# Designing a minibinder for NiaR

The target is the putative transcription repressor NiaR from Alphaproteobacteria.

Target sequence: MAVSFTMRTSRLLRLLQILRKSRYPVCGRELAQELGTSLRTLYRDIATLQAEGADIEGEPGVGYVLNQGFFLPPLMFSEEEMFALMLGMKWVSRFGDKPLSEASKQIIAKVKRVVPETVLEAVAAIPNGVGNPAEETFTGEDLGDLREAIRRERKLKIRYKNPAGVASERIIWPIAIGYFPNSRVLVGWCEVSEGFRHFRTDRIQFRVQLQDGFPRRRSDLYIEWQNGQSTR

Starting binder: MSKYEEYKKYLEGYKNFRKAYSSLEEALENIPFSEIGQIILILIDEKEGTWVAIFLDKNFKPLGIVEISEEEAEQIYKLFS

Every structure here is a model, and every gain, loss or tie is estimated by computation, not measured.

## 1. Y77V/K78A

In the binder's third helix, Tyr77 rests on target Pro74 and Met76, while Lys78 grazes target Gln17. What happens when both shrink?

Result: Predicted binding is unchanged, and the starting design remains the current lead. Val77 keeps only the Met76 contact, but binder Ile76 now leans on target Pro74, perhaps compensating.

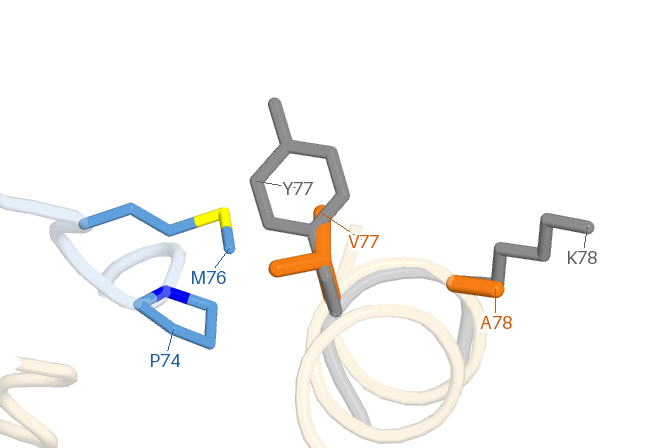
Y77V/K78A near target Pro74 and Met76, with old side chains gray, new ones orange and target residues blue. Here and below, any dashes link polar atoms that lie close in one sampled model; the discussion ignores those that don't recur across predictions.

## 2. E6F/Y14S/I54F

Binder Glu6, in the first helix, forms a salt bridge with target Arg151. Loop residue Tyr14 touches target Arg113 and hydrogen-bonds to the Lys112 backbone, and strand residue Ile54 meets target Val114. How do these swaps fare?

Result: The candidate is a poorer predicted binder. Phe54 still meets Val114, but Phe6 and Ser14 find no lasting partner. Losing the charge pair and the tyrosine's reach may both matter.

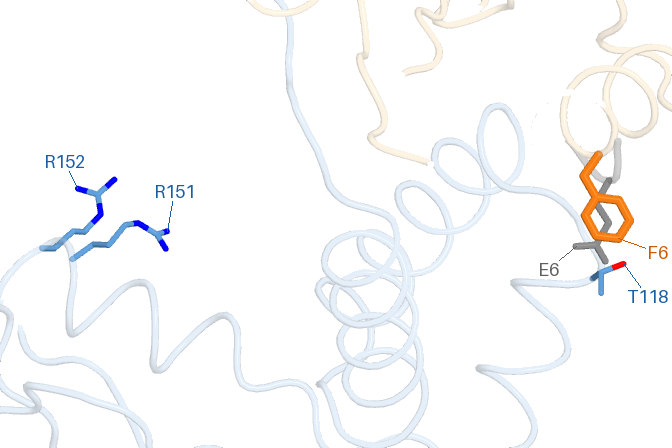
E6F beside target Thr118, Arg151 and Arg152.

## 3. Y10R/I76L

Tyr10, in the binder's first helix, lies against target Val115, Pro116 and Glu117 and hydrogen-bonds to the Lys112 backbone. Binder Ile76 brushes target Pro74. What do arginine and leucine do here?

Result: The pair is predicted to be harmless, and the current lead stays. Arg10 retains the hydrogen bond and the Pro116 contact, and Leu76 remains peripheral. A new salt bridge from binder Lys3 to target Glu79 may offset the lost packing.

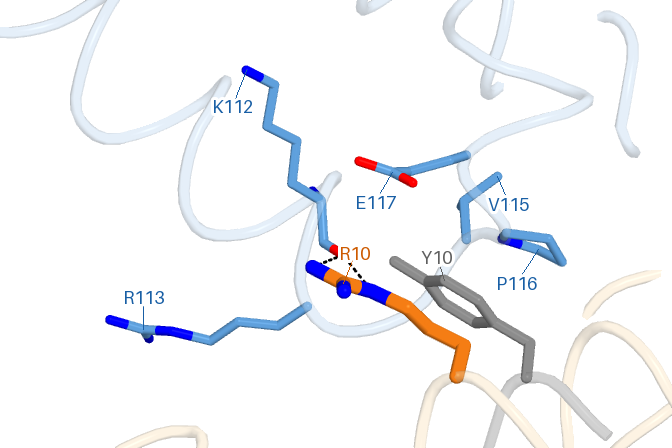
Y10R with target Lys112, Arg113, Val115, Pro116 and Glu117.

## 4. Y7N/E25K

Binder Tyr7 hydrogen-bonds to target Glu79 and packs against Pro116. Glu25, in the second helix, touches target Phe5 and bonds to the Thr6 backbone. What follows from shortening one and reversing the other's charge?

Result: Predicted binding is weaker. The first helix changes partners, with Asn7 bonding to target Arg152, and Lys25 only skims target Thr6 and Thr9. Plausibly, asparagine cannot replace the ring's packing, and lysine cannot accept hydrogen bonds as a carboxylate does.

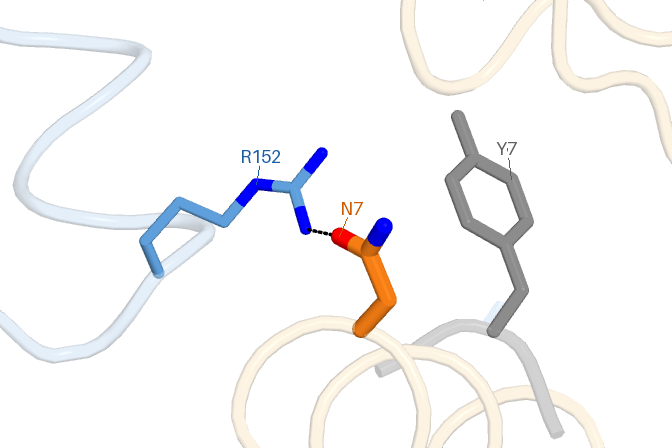
Y7N near target Arg152, with the old binder laid onto the new pose.

## 5. Y10H/F33L/I42L

Besides Tyr10, these swaps alter binder loop residue Phe33, which nestles among target Leu13, Leu16, Leu49 and Phe70, and Ile42, which touches target Met82 from the first strand. How does the combination do?

Result: It is a better predicted binder and becomes the current lead. His10 keeps the bond to target Lys112 and the contacts with Val115 and Pro116. Leu33 leaves the hydrophobic patch and pairs backbones with target Glu52. Leu42 adds target Phe77 and Ser78, so a fuller fit along the strand may contribute, though no swap is tested alone.

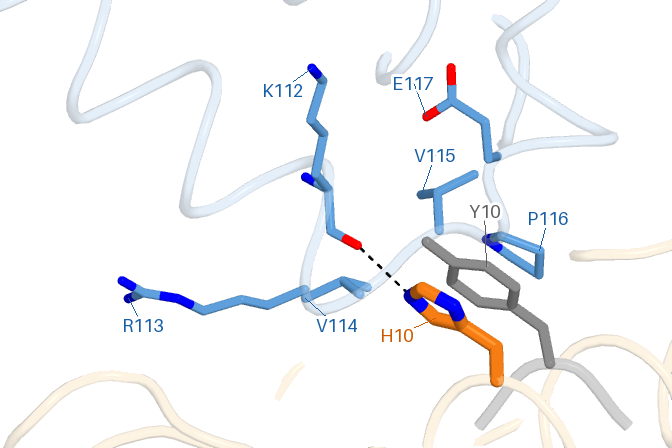
Y10H against target Lys112 through Glu117.

## 6. G37A/F80L

Gly37, in the binder's first strand, lies just within reach of target Leu72. Phe80, in the third helix, covers target Gln17, Phe71, Pro73 and Pro74. What comes of enlarging one and trimming the other?

Result: Predicted binding holds level, so neither swap is kept. Ala37 forms a backbone hydrogen bond with Leu72. Leu80 contacts target Leu13, Phe71 and Pro74, suggesting that a sizeable nonpolar side chain can stand in for the ring.

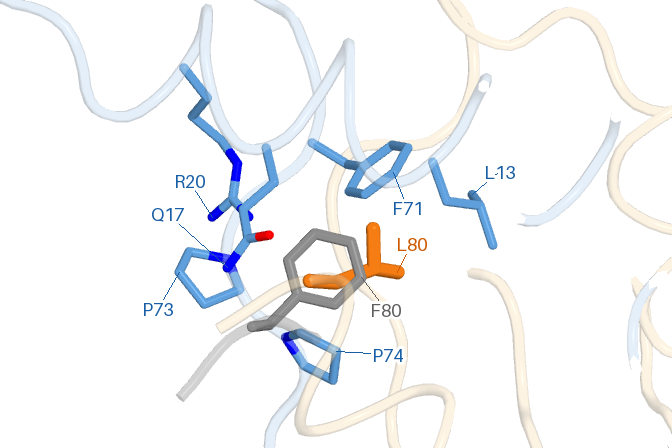
F80L among target Leu13, Gln17, Arg20, Phe71, Pro73 and Pro74.

## 7. K3Y/Y14I/L42N

Binder Lys3 pairs with target Glu79 while sitting near the like-charged Arg151. Binder Tyr14 rests on target Arg113, and Leu42 on target Phe77, Ser78 and Met82. What if all three change character?

Result: The candidate is a far poorer predicted binder. No reliable bound arrangement emerges, so its contacts cannot be read. Removing the salt bridge and placing a polar amide against a greasy surface are both possible causes.

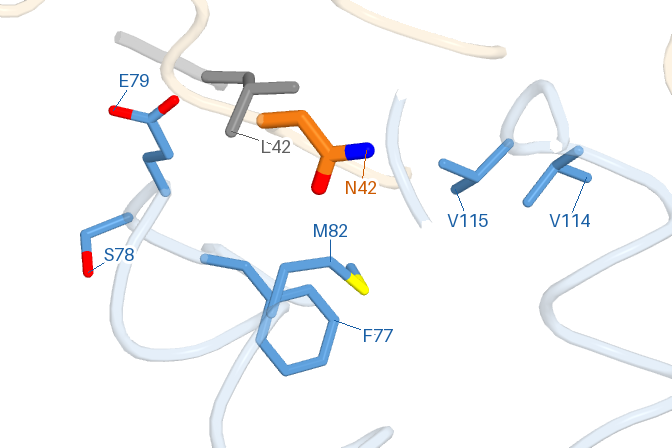
L42N with target Phe77, Ser78, Glu79, Met82, Val114 and Val115.

## 8. Y7K/S69F/E72S

Binder Tyr7 now bonds to target Glu79 and lies on Val115 and Pro116. Ser69, in the third strand, grazes target Val3, and Glu72, in the third helix, packs against it. What is the effect of replacing them?

Result: The swaps are predicted to be harmful. Lys7 forms a salt bridge with Glu79, but binder Lys3 loses its own, so the charge pair seems merely relocated. Lys7 also gives up Val115, and neither Phe69 nor Ser72 holds onto the target.

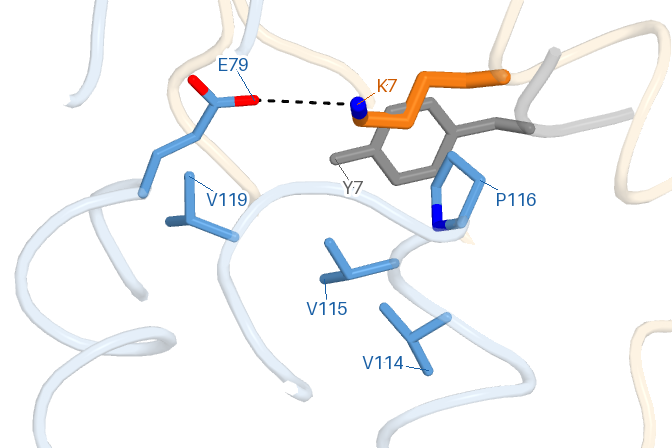
Y7K near target Glu79, Val114, Val115, Pro116 and Val119.

## 9. L33F/L43Q/E46K

Binder Leu33 sits against target Glu52. Leu43, in the first strand, pairs backbones with target Phe77 and Glu79, while loop residue Glu46 has no regular partner. How does this set compare?

Result: Predicted binding is about the same, leaving the current lead in place. Phe33 regains target Leu16, Leu49 and Phe70, which hints that Leu33 was not the main source of the earlier gain. Gln43 preserves the strand pairing, which uses only backbone atoms, and Lys46 stays unengaged.

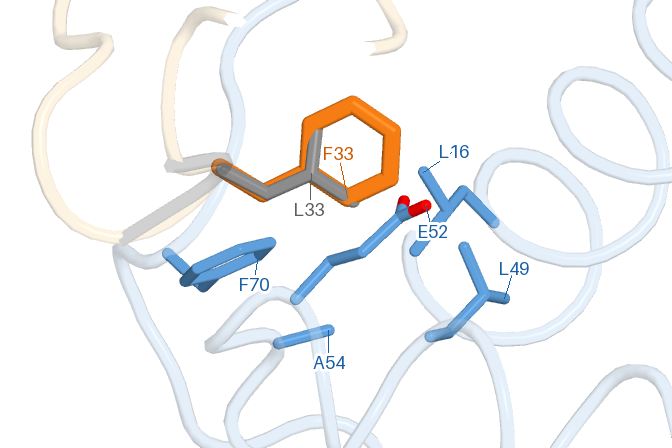
L33F amid target Leu16, Leu49, Glu52, Ala54 and Phe70.

## 10. E72V/Y77R

In the binder's third helix, Glu72 touches target Val3 and Tyr77 touches target Met76. What happens with valine and arginine?

Result: Predicted binding is stronger, and this candidate takes over as the current lead. Val72 contacts target Val3 and Ser4, and a nonpolar side chain may suit that spot better than an acid. Arg77 simply keeps Met76, so the contacts do not explain any share it has in the gain.

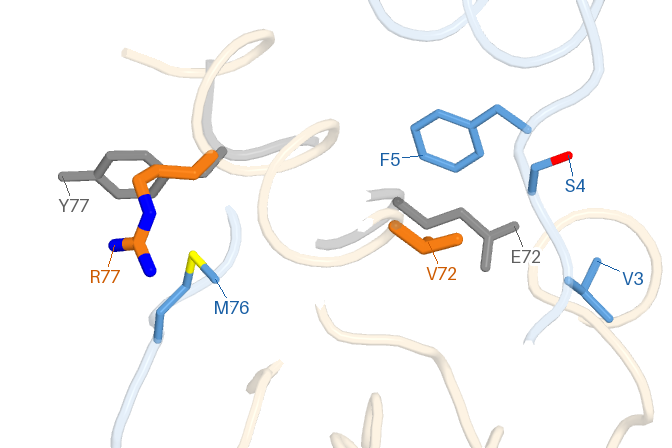
E72V/Y77R with target Val3, Ser4, Phe5 and Met76.

## 11. I40Y/R77Y

Ile40, in the binder's first strand, lightly touches target Leu75, Phe77, Met82 and Val114. Binder Arg77 lies on target Met76. How does tyrosine do at both?

Result: Predicted binding is much weaker. Tyr40 presses on Leu75, Met82 and Val114, while binder Leu42 loses target Ser78. Earlier leads carried Tyr77, so suspicion falls mainly on Tyr40, whose bulk and hydroxyl may fit poorly in this nonpolar space.

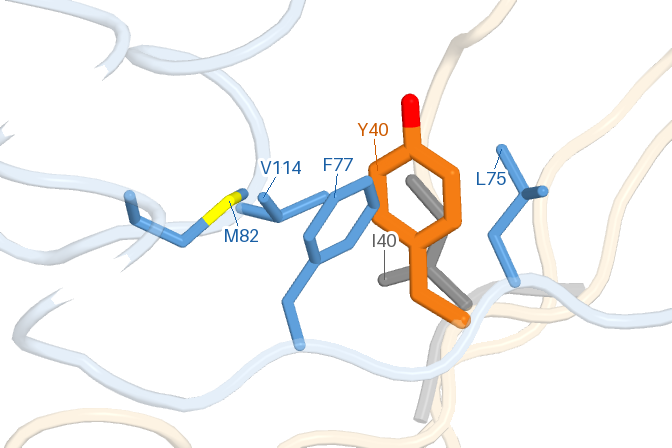
I40Y among target Leu75, Phe77, Met82 and Val114.

## 12. I44F/P62F

Binder Ile44, in the first strand, skims target Glu79, and loop residue Pro62 skims target Arg113. What do two phenylalanines bring?

Result: Together they are predicted to be very harmful. Phe62 gains packing on target Arg113 and Val114, while Phe44 stays marginal. Binder Ser34, Leu42 and Ile76 lose contacts. The rings may disturb the fit, or the loop may need proline's rigidity, but the contacts alone do not account for so large a drop.

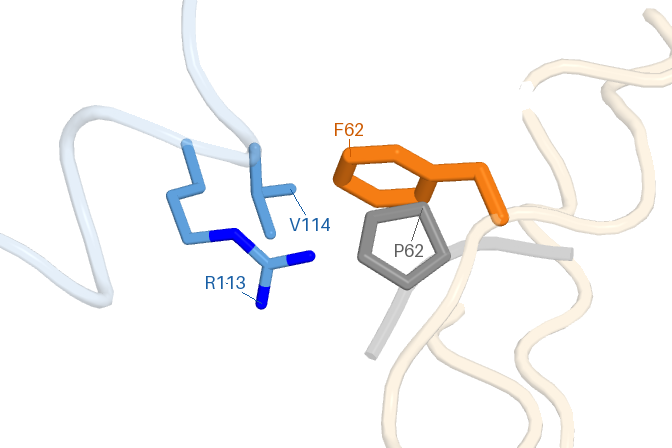
P62F beside target Arg113 and Val114.

## 13. E6R/I39M

Binder Glu6 now hydrogen-bonds to target Thr118. Ile39, in the first strand, touches target Pro74 and pairs backbones with Leu75. What do longer side chains change?

Result: The swaps are predicted to be neutral and are not carried forward. Arg6 loses the hydrogen bond, while Met39 keeps the strand pairing and also reaches target Phe71. The effects may cancel, or both may be minor.

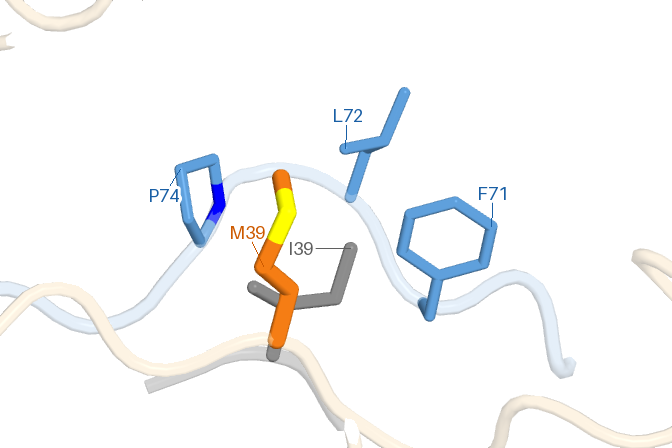
I39M near target Phe71, Leu72 and Pro74.

## 14. L43F/F80V

Binder Leu43 pairs with the target strand and touches its Ser78. Binder Phe80 spans target Gln17, Phe71, Pro73 and Pro74. What if the first grows and the second shrinks?

Result: This is a poorer predicted binder. Phe43 keeps the same contacts, but Val80 reaches only Pro74. Valine is probably too short for a patch that leucine could still cover.

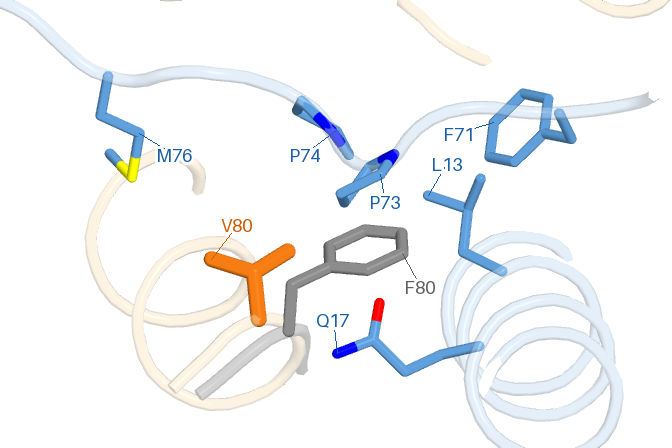
F80V with target Leu13, Gln17, Phe71, Pro73, Pro74 and Met76.

## 15. E25D/E67D

Binder Glu25 lies against target Phe5, Thr6 and Thr9 and bonds to the Thr6 backbone. Glu67, in the third strand, has no steady partner. What does shortening both acids do?

Result: Predicted binding is stronger, making this the current lead. Asp25 adds hydrogen bonds to the target's Thr6 and Thr9 side chains. Asp67 bonds to the backbones of target Met1 and Ala2, and binder Ser69 also pairs with Ala2. The shorter acids appear to help secure the target's N-terminal segment, though their shares cannot be separated.

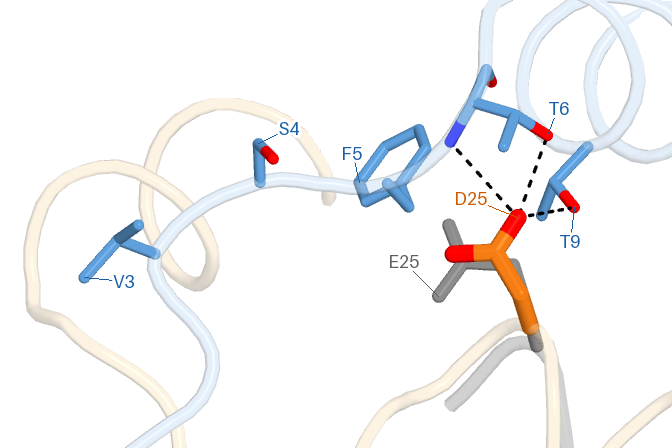
E25D beside target Val3, Ser4, Phe5, Thr6 and Thr9.

## What the predictions favor

The best design carries Y10H/E25D/F33L/I42L/E67D/E72V/Y77R and is a far better predicted binder than the start.

Final binder: MSKYEEYKKHLEGYKNFRKAYSSLDEALENIPLSEIGQIILLLIDEKEGTWVAIFLDKNFKPLGIVDISEEVAEQIRKLFS

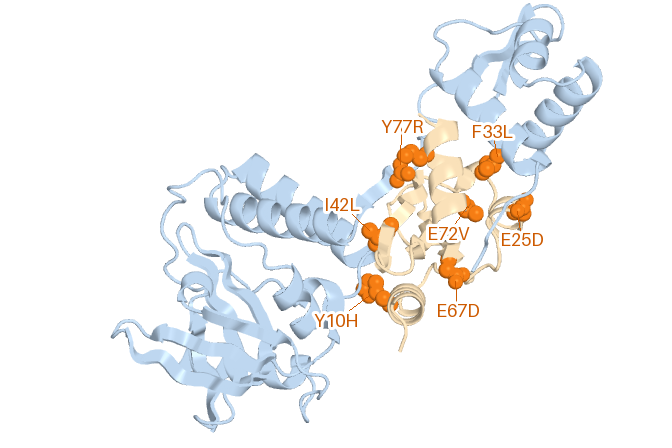
The whole final complex, with the target pale blue, the binder pale orange and side chains that differ from the start as orange spheres.

The models favor a central strand whose residues 39, 41 and 43 pair backbones with target Leu75, Phe77 and Glu79. Side chains at 39 and 43 have some freedom, while medium-sized nonpolar residues suit 40 and 42, near target Val114 and Met82.

On one flank, the predictions favor binder Lys3 and Tyr7 at target Glu79, His10 along target Lys112 to Pro116, and Tyr14 on target Arg113. On the other, they favor aspartates at binder positions 25 and 67 and valine at 72 to hold the target's N-terminal segment. Binder position 80 calls for phenylalanine or leucine over target Phe71 and Pro74.

Because every candidate combines swaps, the warnings are tentative. The predictions argue against added aromatic bulk at binder positions 40, 44 and 62, asparagine at 42, lysine at 25, valine at 80, and giving up the tyrosines at 7 and 14.